# Fitting a nanobody to the acidic loops of a DUF551 protein

A surface that mixes charged loops with oily side chains asks two things of a binder. It has to cover the nonpolar groups, and it has to offer something to the carboxylates and backbone groups that lose their water in the process. The target here, a DUF551 domain-containing protein, posed that problem for a nanobody of 120 residues.

Target sequence: MTTDNWIKVEEKLPNENETVWITNGKGWVALGCLAYVEDGYLWGISNGEIYPKDGKIMTEVDLEEELDVKFWHSVPDIPKILKQTTQDDNTR

Starting nanobody: QVQLQESGGGLVQPGGSLRLSCAASGLPRRIVIMSWYRQAPGKERELVATTNSVLRTDQYADSVKGRFTISRDNAKNTVSLQMNSLKPEDTAVYYCNLRNNFYDDEDDYWGQGTQVTVSS

The two are predicted to dock like this:
């Protein structure tokens, strides 16, 4: 049995500019973020440019004025392999 | 330090109008949710109107729908309540409330209240 931990935007919001999964709960899922622009908030949808920064996964977004976001879910921090510095040689 | 300044209360005859205003200073972050509550003597505090800048929704208590209008100015961190067609049962202390529901920021600020009295 799988537990669904998606969060309703009505109840709690992701932090500003934090990369998260977003959905309308009906037919699409995307990476995106909540952004503040021009004295207001908009949801942005990832444009596919995804990269690590400061231990987090980041995405560039296209801002959407009419995106129907109802739920969000956190993304993992960057993979541990990217955080570690290893002293093993270049064996290959 | 955060300070909320409410204004616009007073005494008005039934059928009259008032406009409440609440301006905030010293806020550390942007505010998503701005609301008005009221409390009459001997009653619990009740939500009157709320506006959410992310959901882009305004919601009203049934008792005030069509008579009251909430509005906000995000640049000035100001929320207002236009109250028309006032009735004696609208008599209460009105409080502005500014709060966030970000995952890491659930700040919640209350004004000290302004008295609205509707009587003949």
């Amino acid at each position: 049995m799988t537990t669904d931990n998606w969060i309703k935007v009505e109840e709690k919001l992701p932090n500003e500019n934090e990369t998260v999964w977003i959905t309308n709960g009906k037919g699409w899922v995307a990476l995106g973020c909540l952004a503040y622009v021009e004295d207001g908030y908009l949801w942005g949808i990832s444009n596919g440019e995804i990269y690590p920064k400061d231990g987090k996964i980041m995405t560039e977004v296209d801002l959407e004025e009419e995106l129907d976001v109802k739920f969000w879910h956190s993304v993992p921090d960057i993979p541990k392999i990217l955080k570690q510095t290893t002293q093993d040689d270049n064996t290959r | 330090q955060v300070q909320l300044q409410e204004s616009g209360g007073g005494l008005v005859q039934p059928g009259g109008s008032l406009r409440l205003s609440c301006a905030a200073s010293g806020l550390p972050r942007r505010i998503v949710i701005m609301s008005w509550y009221r409390q009459a003597p001997g009653k619990e505090r009740e939500l009157v109107a709320t506006t959410n800048s992310v959901l882009r929704t305004d919601q009203y208590a049934d008792s005030v729908k069509g008579r009251f209008t909430i509005s906000r100015d995000n640049a000035k961190n100001t929320v207002s309540l236009q109250m028309n067609s006032l009735k004696p049962e609208d008599t209460a202390v009105y409080y502005c409330n500014l709060r966030n529901n970000f995952y890491d920021d659930e700040d919640d600020y209350w004004g000290q209240g302004t008295q609205v009295t509707v009587s003949s």

Residues are numbered sequentially along each chain, not by an antibody scheme. All structures and outcomes come from a prediction model, and real binding may differ. A script chose the swaps, and each variant was built on and compared with the best design so far, called the reference.

## Around the target's L13 and Y41

For the R30H+N101Y variant, predicted affinity rose. In CDR1, histidine gave up arginine's salt bridge to the target's E16 but lay against Y36 and Y41. In CDR3, tyrosine kept the main-chain hydrogen bond to the target's L13, spread across E10 through L13, and hydrogen-bonded to the backbone of V9 instead of E11. That wider coverage may have helped, though the swaps were not separated. Both entered the reference.

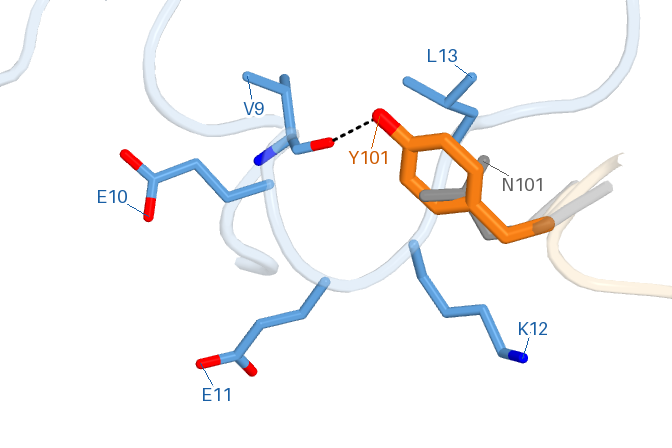
N101Y beside target residues V9 to L13, with the old side chain gray, the new one orange and the target's residues blue. Throughout, dashed lines are the polar contacts of just the one model drawn; a bond that most other predictions lack is treated as absent in the text.

The S53A variant was predicted to bind more tightly than the reference. Serine in CDR2 had only grazed the target's Y41, whereas alanine settled against it, suggesting that a small nonpolar group suits this ring. The binder's F102 also gained contact with the target's E16, while its H30 left Y41. S53A was carried forward.

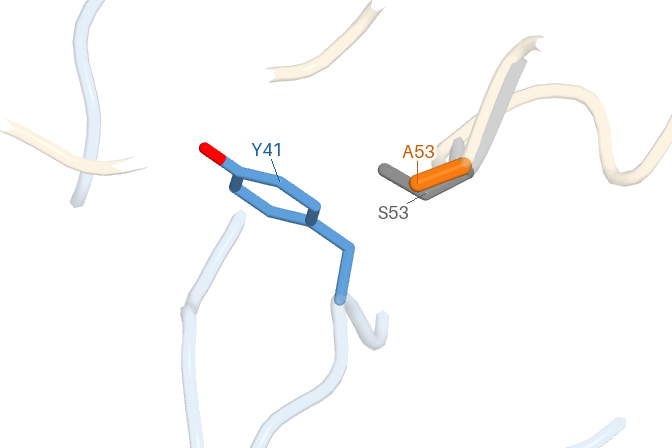
S53A beside the target's Y41.

Once V32A was introduced, the modelled interaction weakened. Valine in CDR1 had rested on the target's L13 and Y41, and alanine hardly reached either. Trimming the side chain probably left this hydrophobic patch poorly covered, and valine stayed.

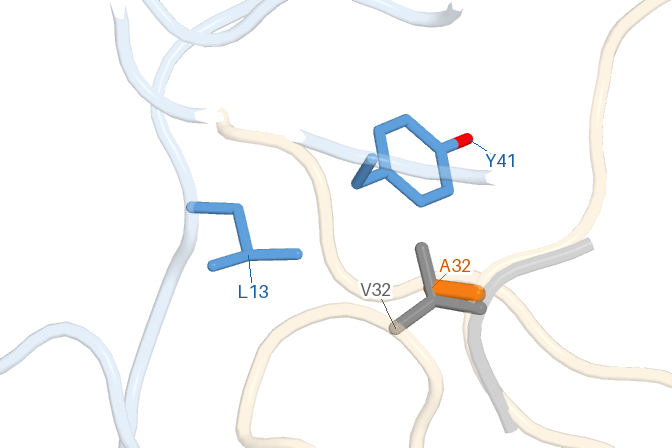
V32A with the target's L13 and Y41.

With A53Y+L55Y+Y101D+Y103S, predicted recognition deteriorated sharply. The model could not place the binder reliably, so the new contacts are unknown. The replaced side chains had touched the target's Y41, its V9 to L13 stretch and W72, too much ground to blame any one swap.

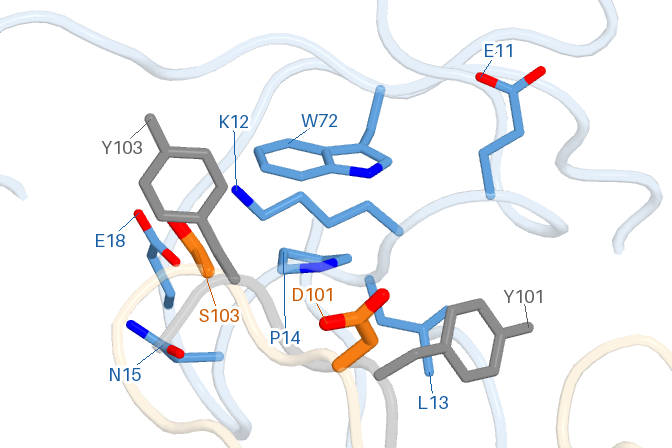
Y103S and Y101D near target residues including K12, L13 and W72.

## The CDR2 loop and its neighbors

Making L55Y+D104G sent predicted binding far down. Tyrosine traded leucine's packing on the target's V9 and E10 for a hydrogen bond to the E10 backbone, and glycine in CDR3 let go of the target's N15. The binder's A53 and Y103 gained hydrogen bonds, but A53 stopped packing on the target's Y41, V54 left W43, and R56 lost the E65 backbone. The new polar contacts apparently could not make up the loss.

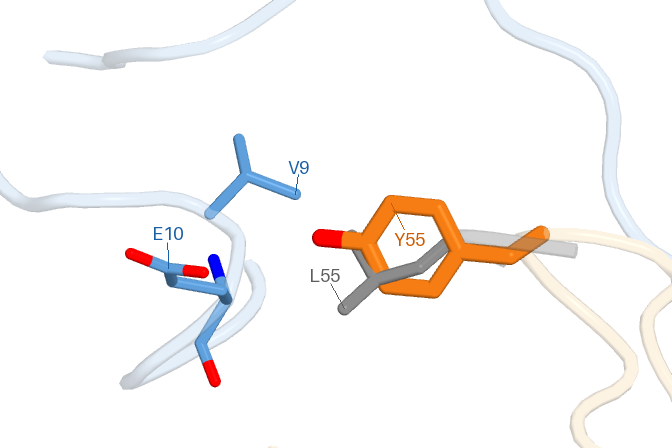
L55Y beside the target's V9 and E10.

For A53V+Y101W+F102Y+Y103G, computed affinity fell steeply, and no dependable binding pose emerged. The swaps enlarged side chains facing the target's Y41 and L13 and removed the ring that had lain on its K12 and W72. Crowding and lost packing were both possible causes.

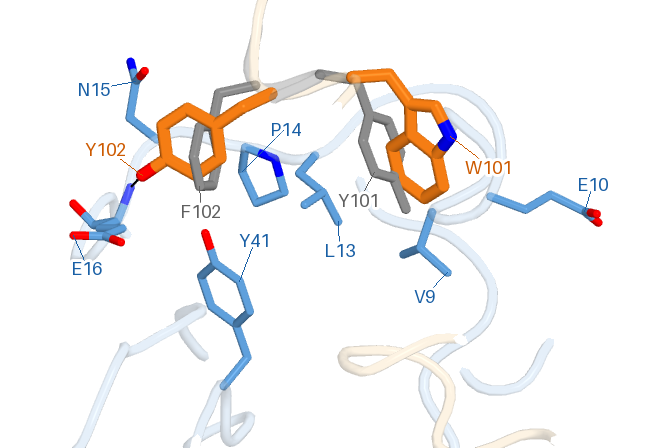
F102Y and Y101W near target residues including L13, E16 and Y41.

The L55N variant was expected to bind far less tightly than the reference. Asparagine is close to leucine in size but polar, and it found no lasting contact where leucine had covered the target's V9 and E10. The binder's A53, V54 and R56 lost the same contacts as with L55Y+D104G, despite new ones to the target's Y41 from H30 and the A53 backbone. Leucine's nonpolar shape therefore seemed to help seat the whole loop.

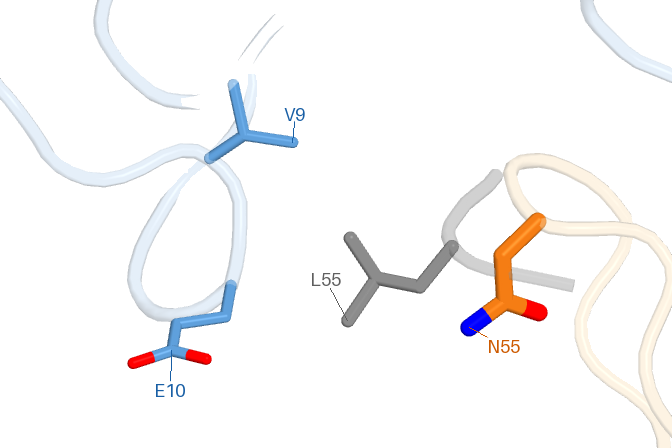
L55N beside the target's V9 and E10.

Once I31R+V54A+Y101W+E106L was introduced, the predicted interaction became much weaker, with no trustworthy pose. The binder's V54 had nestled among the target's L13, L34, Y41 and W43, and its E106 had formed a salt bridge with K12. Shrinking one and neutralizing the other could both have cost something, as could the bulkier residues at binder positions 31 and 101.

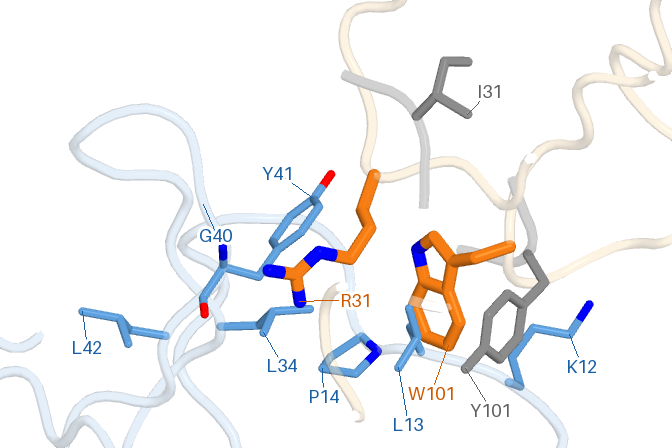
Y101W and I31R laid onto the earlier design's pose, near target residues including L13, L34 and Y41.

With R56V alone, modelled recognition deteriorated badly, and the binder's position became uncertain. Arginine had hydrogen-bonded to the backbone of the target's Y41 and E65. Valine has neither the reach nor the hydrogen-bond donors to do that, a likely reason for the loss.

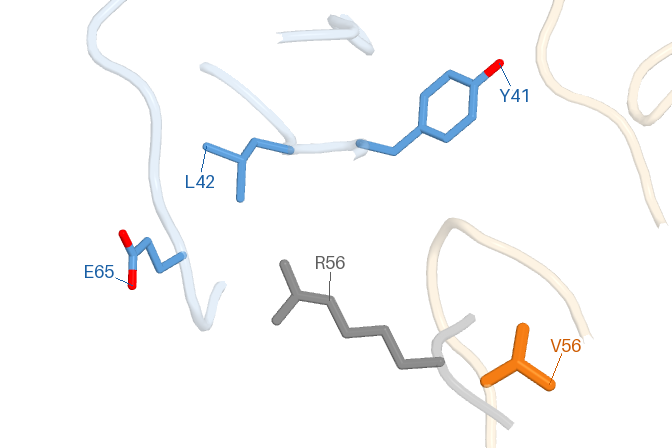
R56V laid onto the earlier design's pose, with the target's Y41, L42 and E65.

Making I31L+A53L lowered predicted binding greatly. Binder position 31 only brushed the target's Y41 before and after. At position 53, leucine made less contact with that ring than alanine had, although the binder's H30 gained a hydrogen bond to it through its backbone. Leucine may have been too large to sit well, but these modest changes do not fully explain the drop.

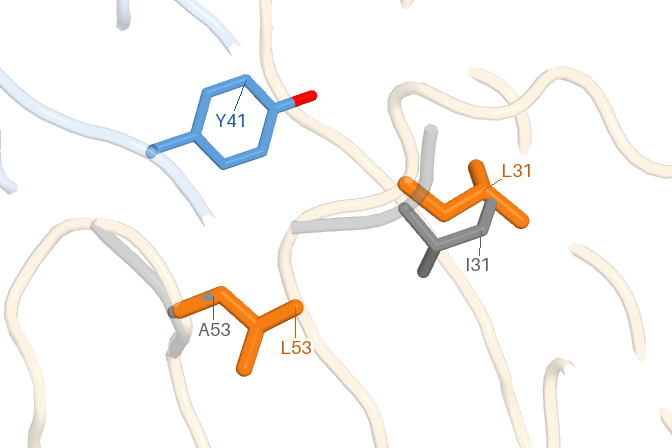
A53L and I31L around the target's Y41.

## CDR1 and CDR3 along the charged loop

For H30R+E106D, predicted affinity fell. Arginine regained its salt bridge to the target's E16 and kept contact with Y36. Aspartate, a carbon shorter than glutamate, lost the salt bridge to the target's K12 and scarcely touched it. Exchanging one ion pair for another did not pay, though either swap could have been responsible.

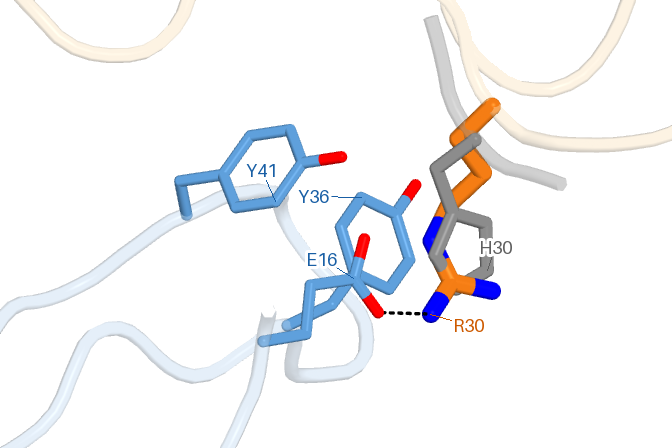
H30R with the target's E16, Y36 and Y41.

The H30W+V32L+Y101D+F102T variant was predicted to bind much less tightly, and the model settled on no reliable arrangement. It added bulk in CDR1 while removing CDR3 rings that had covered the target's L13 and its surroundings. The individual effects could not be untangled.

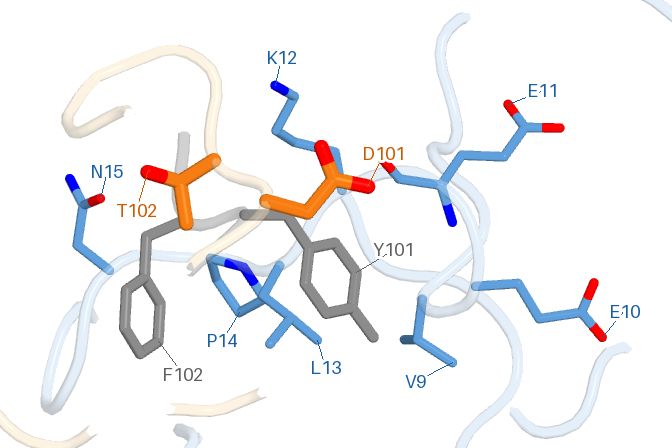
Y101D and F102T laid onto the earlier design's pose, along target residues V9 to N15.

Once Y101E was introduced, the computed interaction weakened. The main-chain hydrogen bond to the target's L13 survived, but the packing along E10 to L13 and the bond to the V9 backbone disappeared. This single swap suggested that the tyrosine side chain itself mattered. A carboxylate may also have been unwelcome beside the target's E10 and E11.

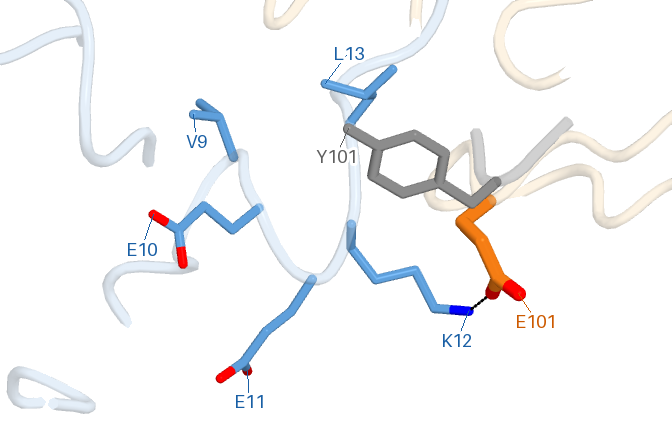
Y101E along target residues V9 to L13.

With H30K+Y101N+F102N+D104F, predicted recognition deteriorated severely, leaving no credible pose to inspect. Asparagines replaced the rings over the target's L13, and phenylalanine replaced a polar neighbor of its N15. The starting design had accommodated N101, so that residue alone seemed unlikely to explain the missing pose.

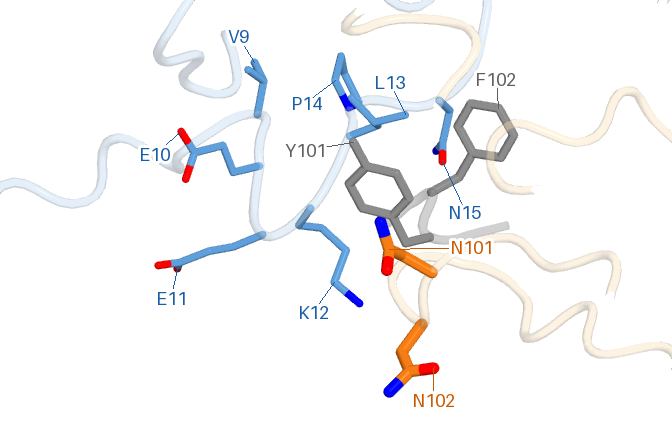
Y101N and F102N laid onto the earlier design's pose, along target residues V9 to N15.

Making P28T+D58T+F102K+Y103E raised predicted binding. Lysine at binder position 102 still lay on the target's L13, and now formed a salt bridge with E16 and a hydrogen bond with Y41. Its hydrocarbon stem and charged tip plausibly suited this border between oily and acidic surface. The binder's H30 also came to rest on E16.

Glutamate at binder position 103 kept the main-chain bond to the target's L13, but lost tyrosine's packing on K12 and W72 and sat near the like-charged E18. Binder positions 28 and 58 made no persistent contact before or after. Lysine offered the most visible explanation, but was never tested alone. All four swaps entered the reference.

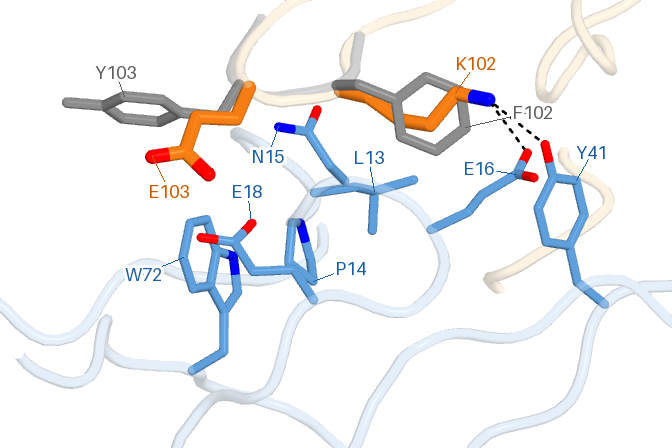
F102K and Y103E with target residues including L13, E16, E18 and Y41.

## Polar contacts around Y41 and E16

For I31L+R56Q, modelled affinity fell a long way. Binder position 31 again only skimmed the target's Y41, while glutamine held neither of arginine's bonds to the Y41 and E65 backbone. Together with R56V, this suggested that arginine's length and charged tip were needed, although I31L may have contributed.

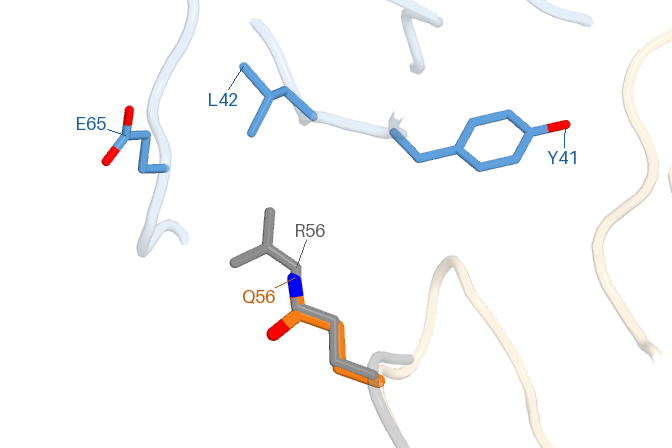
R56Q with the target's Y41, L42 and E65.

The R56E+Y101I+K102Y+D104F variant was predicted to bind far less tightly than the reference. Glutamate at binder position 56 lost its hold on the target, and isoleucine at 101 kept K12 and L13 but no longer reached V9 to E11. Tyrosine at 102 hydrogen-bonded to the target's E16 and Y41 without the salt bridge, and phenylalanine at 104 all but left N15. New packing between the binder's E103 and the target's K12 evidently did not compensate.

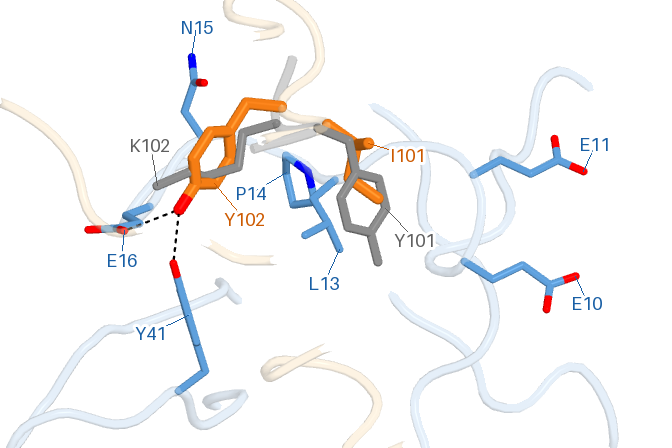
Y101I and K102Y near target residues including L13, E16 and Y41.

Once V54D+Y101R was introduced, the predicted interaction weakened drastically, and no pose could be trusted. Aspartate put a charge where valine had sat among the target's L13, L34, Y41 and W43, which would be costly to bury. Arginine removed the tyrosine ring at the same time, so the blame may be shared.

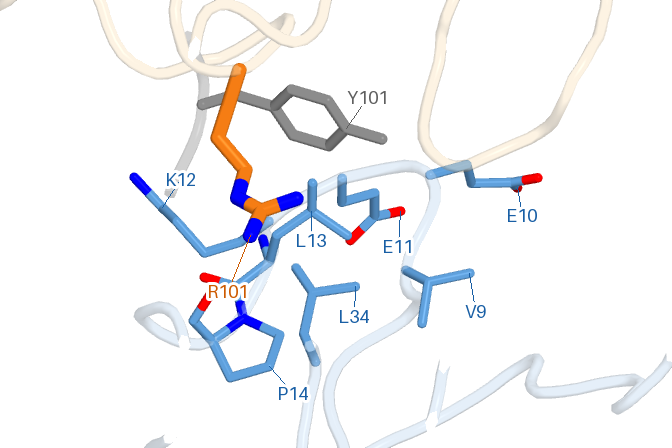
Y101R laid onto the earlier design's pose, near target residues including E10, E11 and L13.

With H30E, computed recognition deteriorated sharply, and the model lost confidence in the binder's placement. Histidine had hydrogen-bonded to the target's E16 and leaned on both E16 and Y36. Glutamate would bring a negative charge next to E16, making repulsion a reasonable explanation.

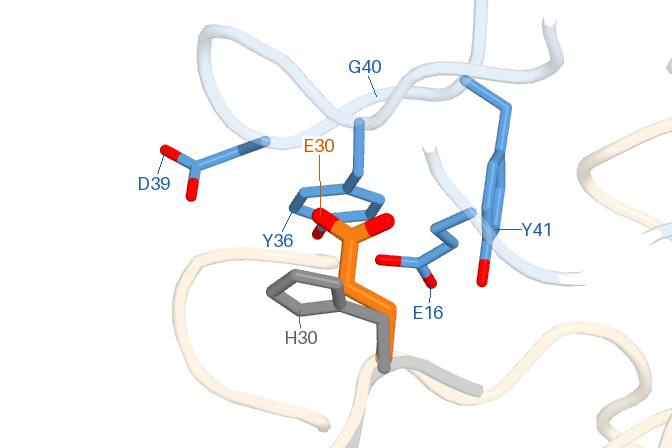
H30E laid onto the earlier design's pose, near target residues including E16, Y36 and D39.

## What this surface asks of a binder

The best design carried P28T+R30H+S53A+D58T+N101Y+F102K+Y103E. It was predicted to bind far better than the starting nanobody, with a confidently modelled interface.

Final nanobody: QVQLQESGGGLVQPGGSLRLSCAASGLTRHIVIMSWYRQAPGKERELVATTNAVLRTTQYADSVKGRFTISRDNAKNTVSLQMNSLKPEDTAVYYCNLRNYKEDDEDDYWGQGTQVTVSS

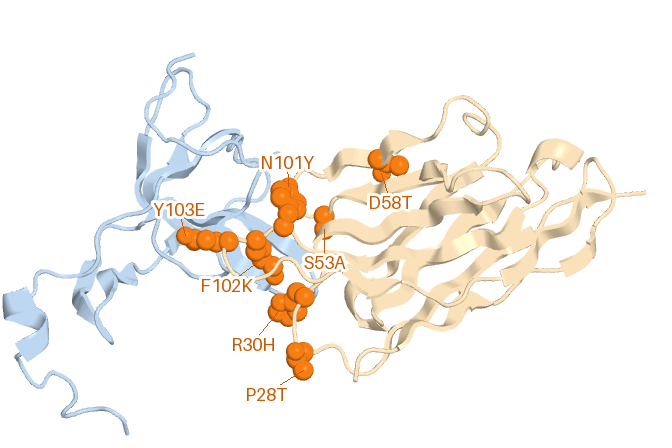
The final complex, with the target pale blue, the binder pale orange and the side chains that differ from the start as orange spheres.

The predictions favored closely fitted nonpolar side chains over the target's hydrophobic patch: the binder's V32 on L13 and Y41, A53 on Y41, and V54 among L13, L34, Y41 and W43. Beside the patch, they favored leucine at binder position 55 against V9 and E10, and tyrosine at 101 along V9 to L13. Single swaps supported positions 32, 53, 55 and 101, while the case for 54 rested on its contacts and on combined swaps.

Around the edge, they favored arginine at binder position 56 to reach the target's Y41 and E65 backbone, and histidine at 30 beside E16 and Y36. With less direct evidence, they favored the binder's K102 opposite E16, D104 at N15 and E106 opposite K12. The main chain at binder positions 101 and 103 paired with the target's L13, while the E103 side chain, close to E18, had no demonstrated benefit.

The predictions argued against acidic residues at binder positions 30 and 101, shrinking V32, making L55 polar and replacing R56. More tentatively, they argued against anything bulkier than alanine at 53, and against a smaller or charged residue at 54.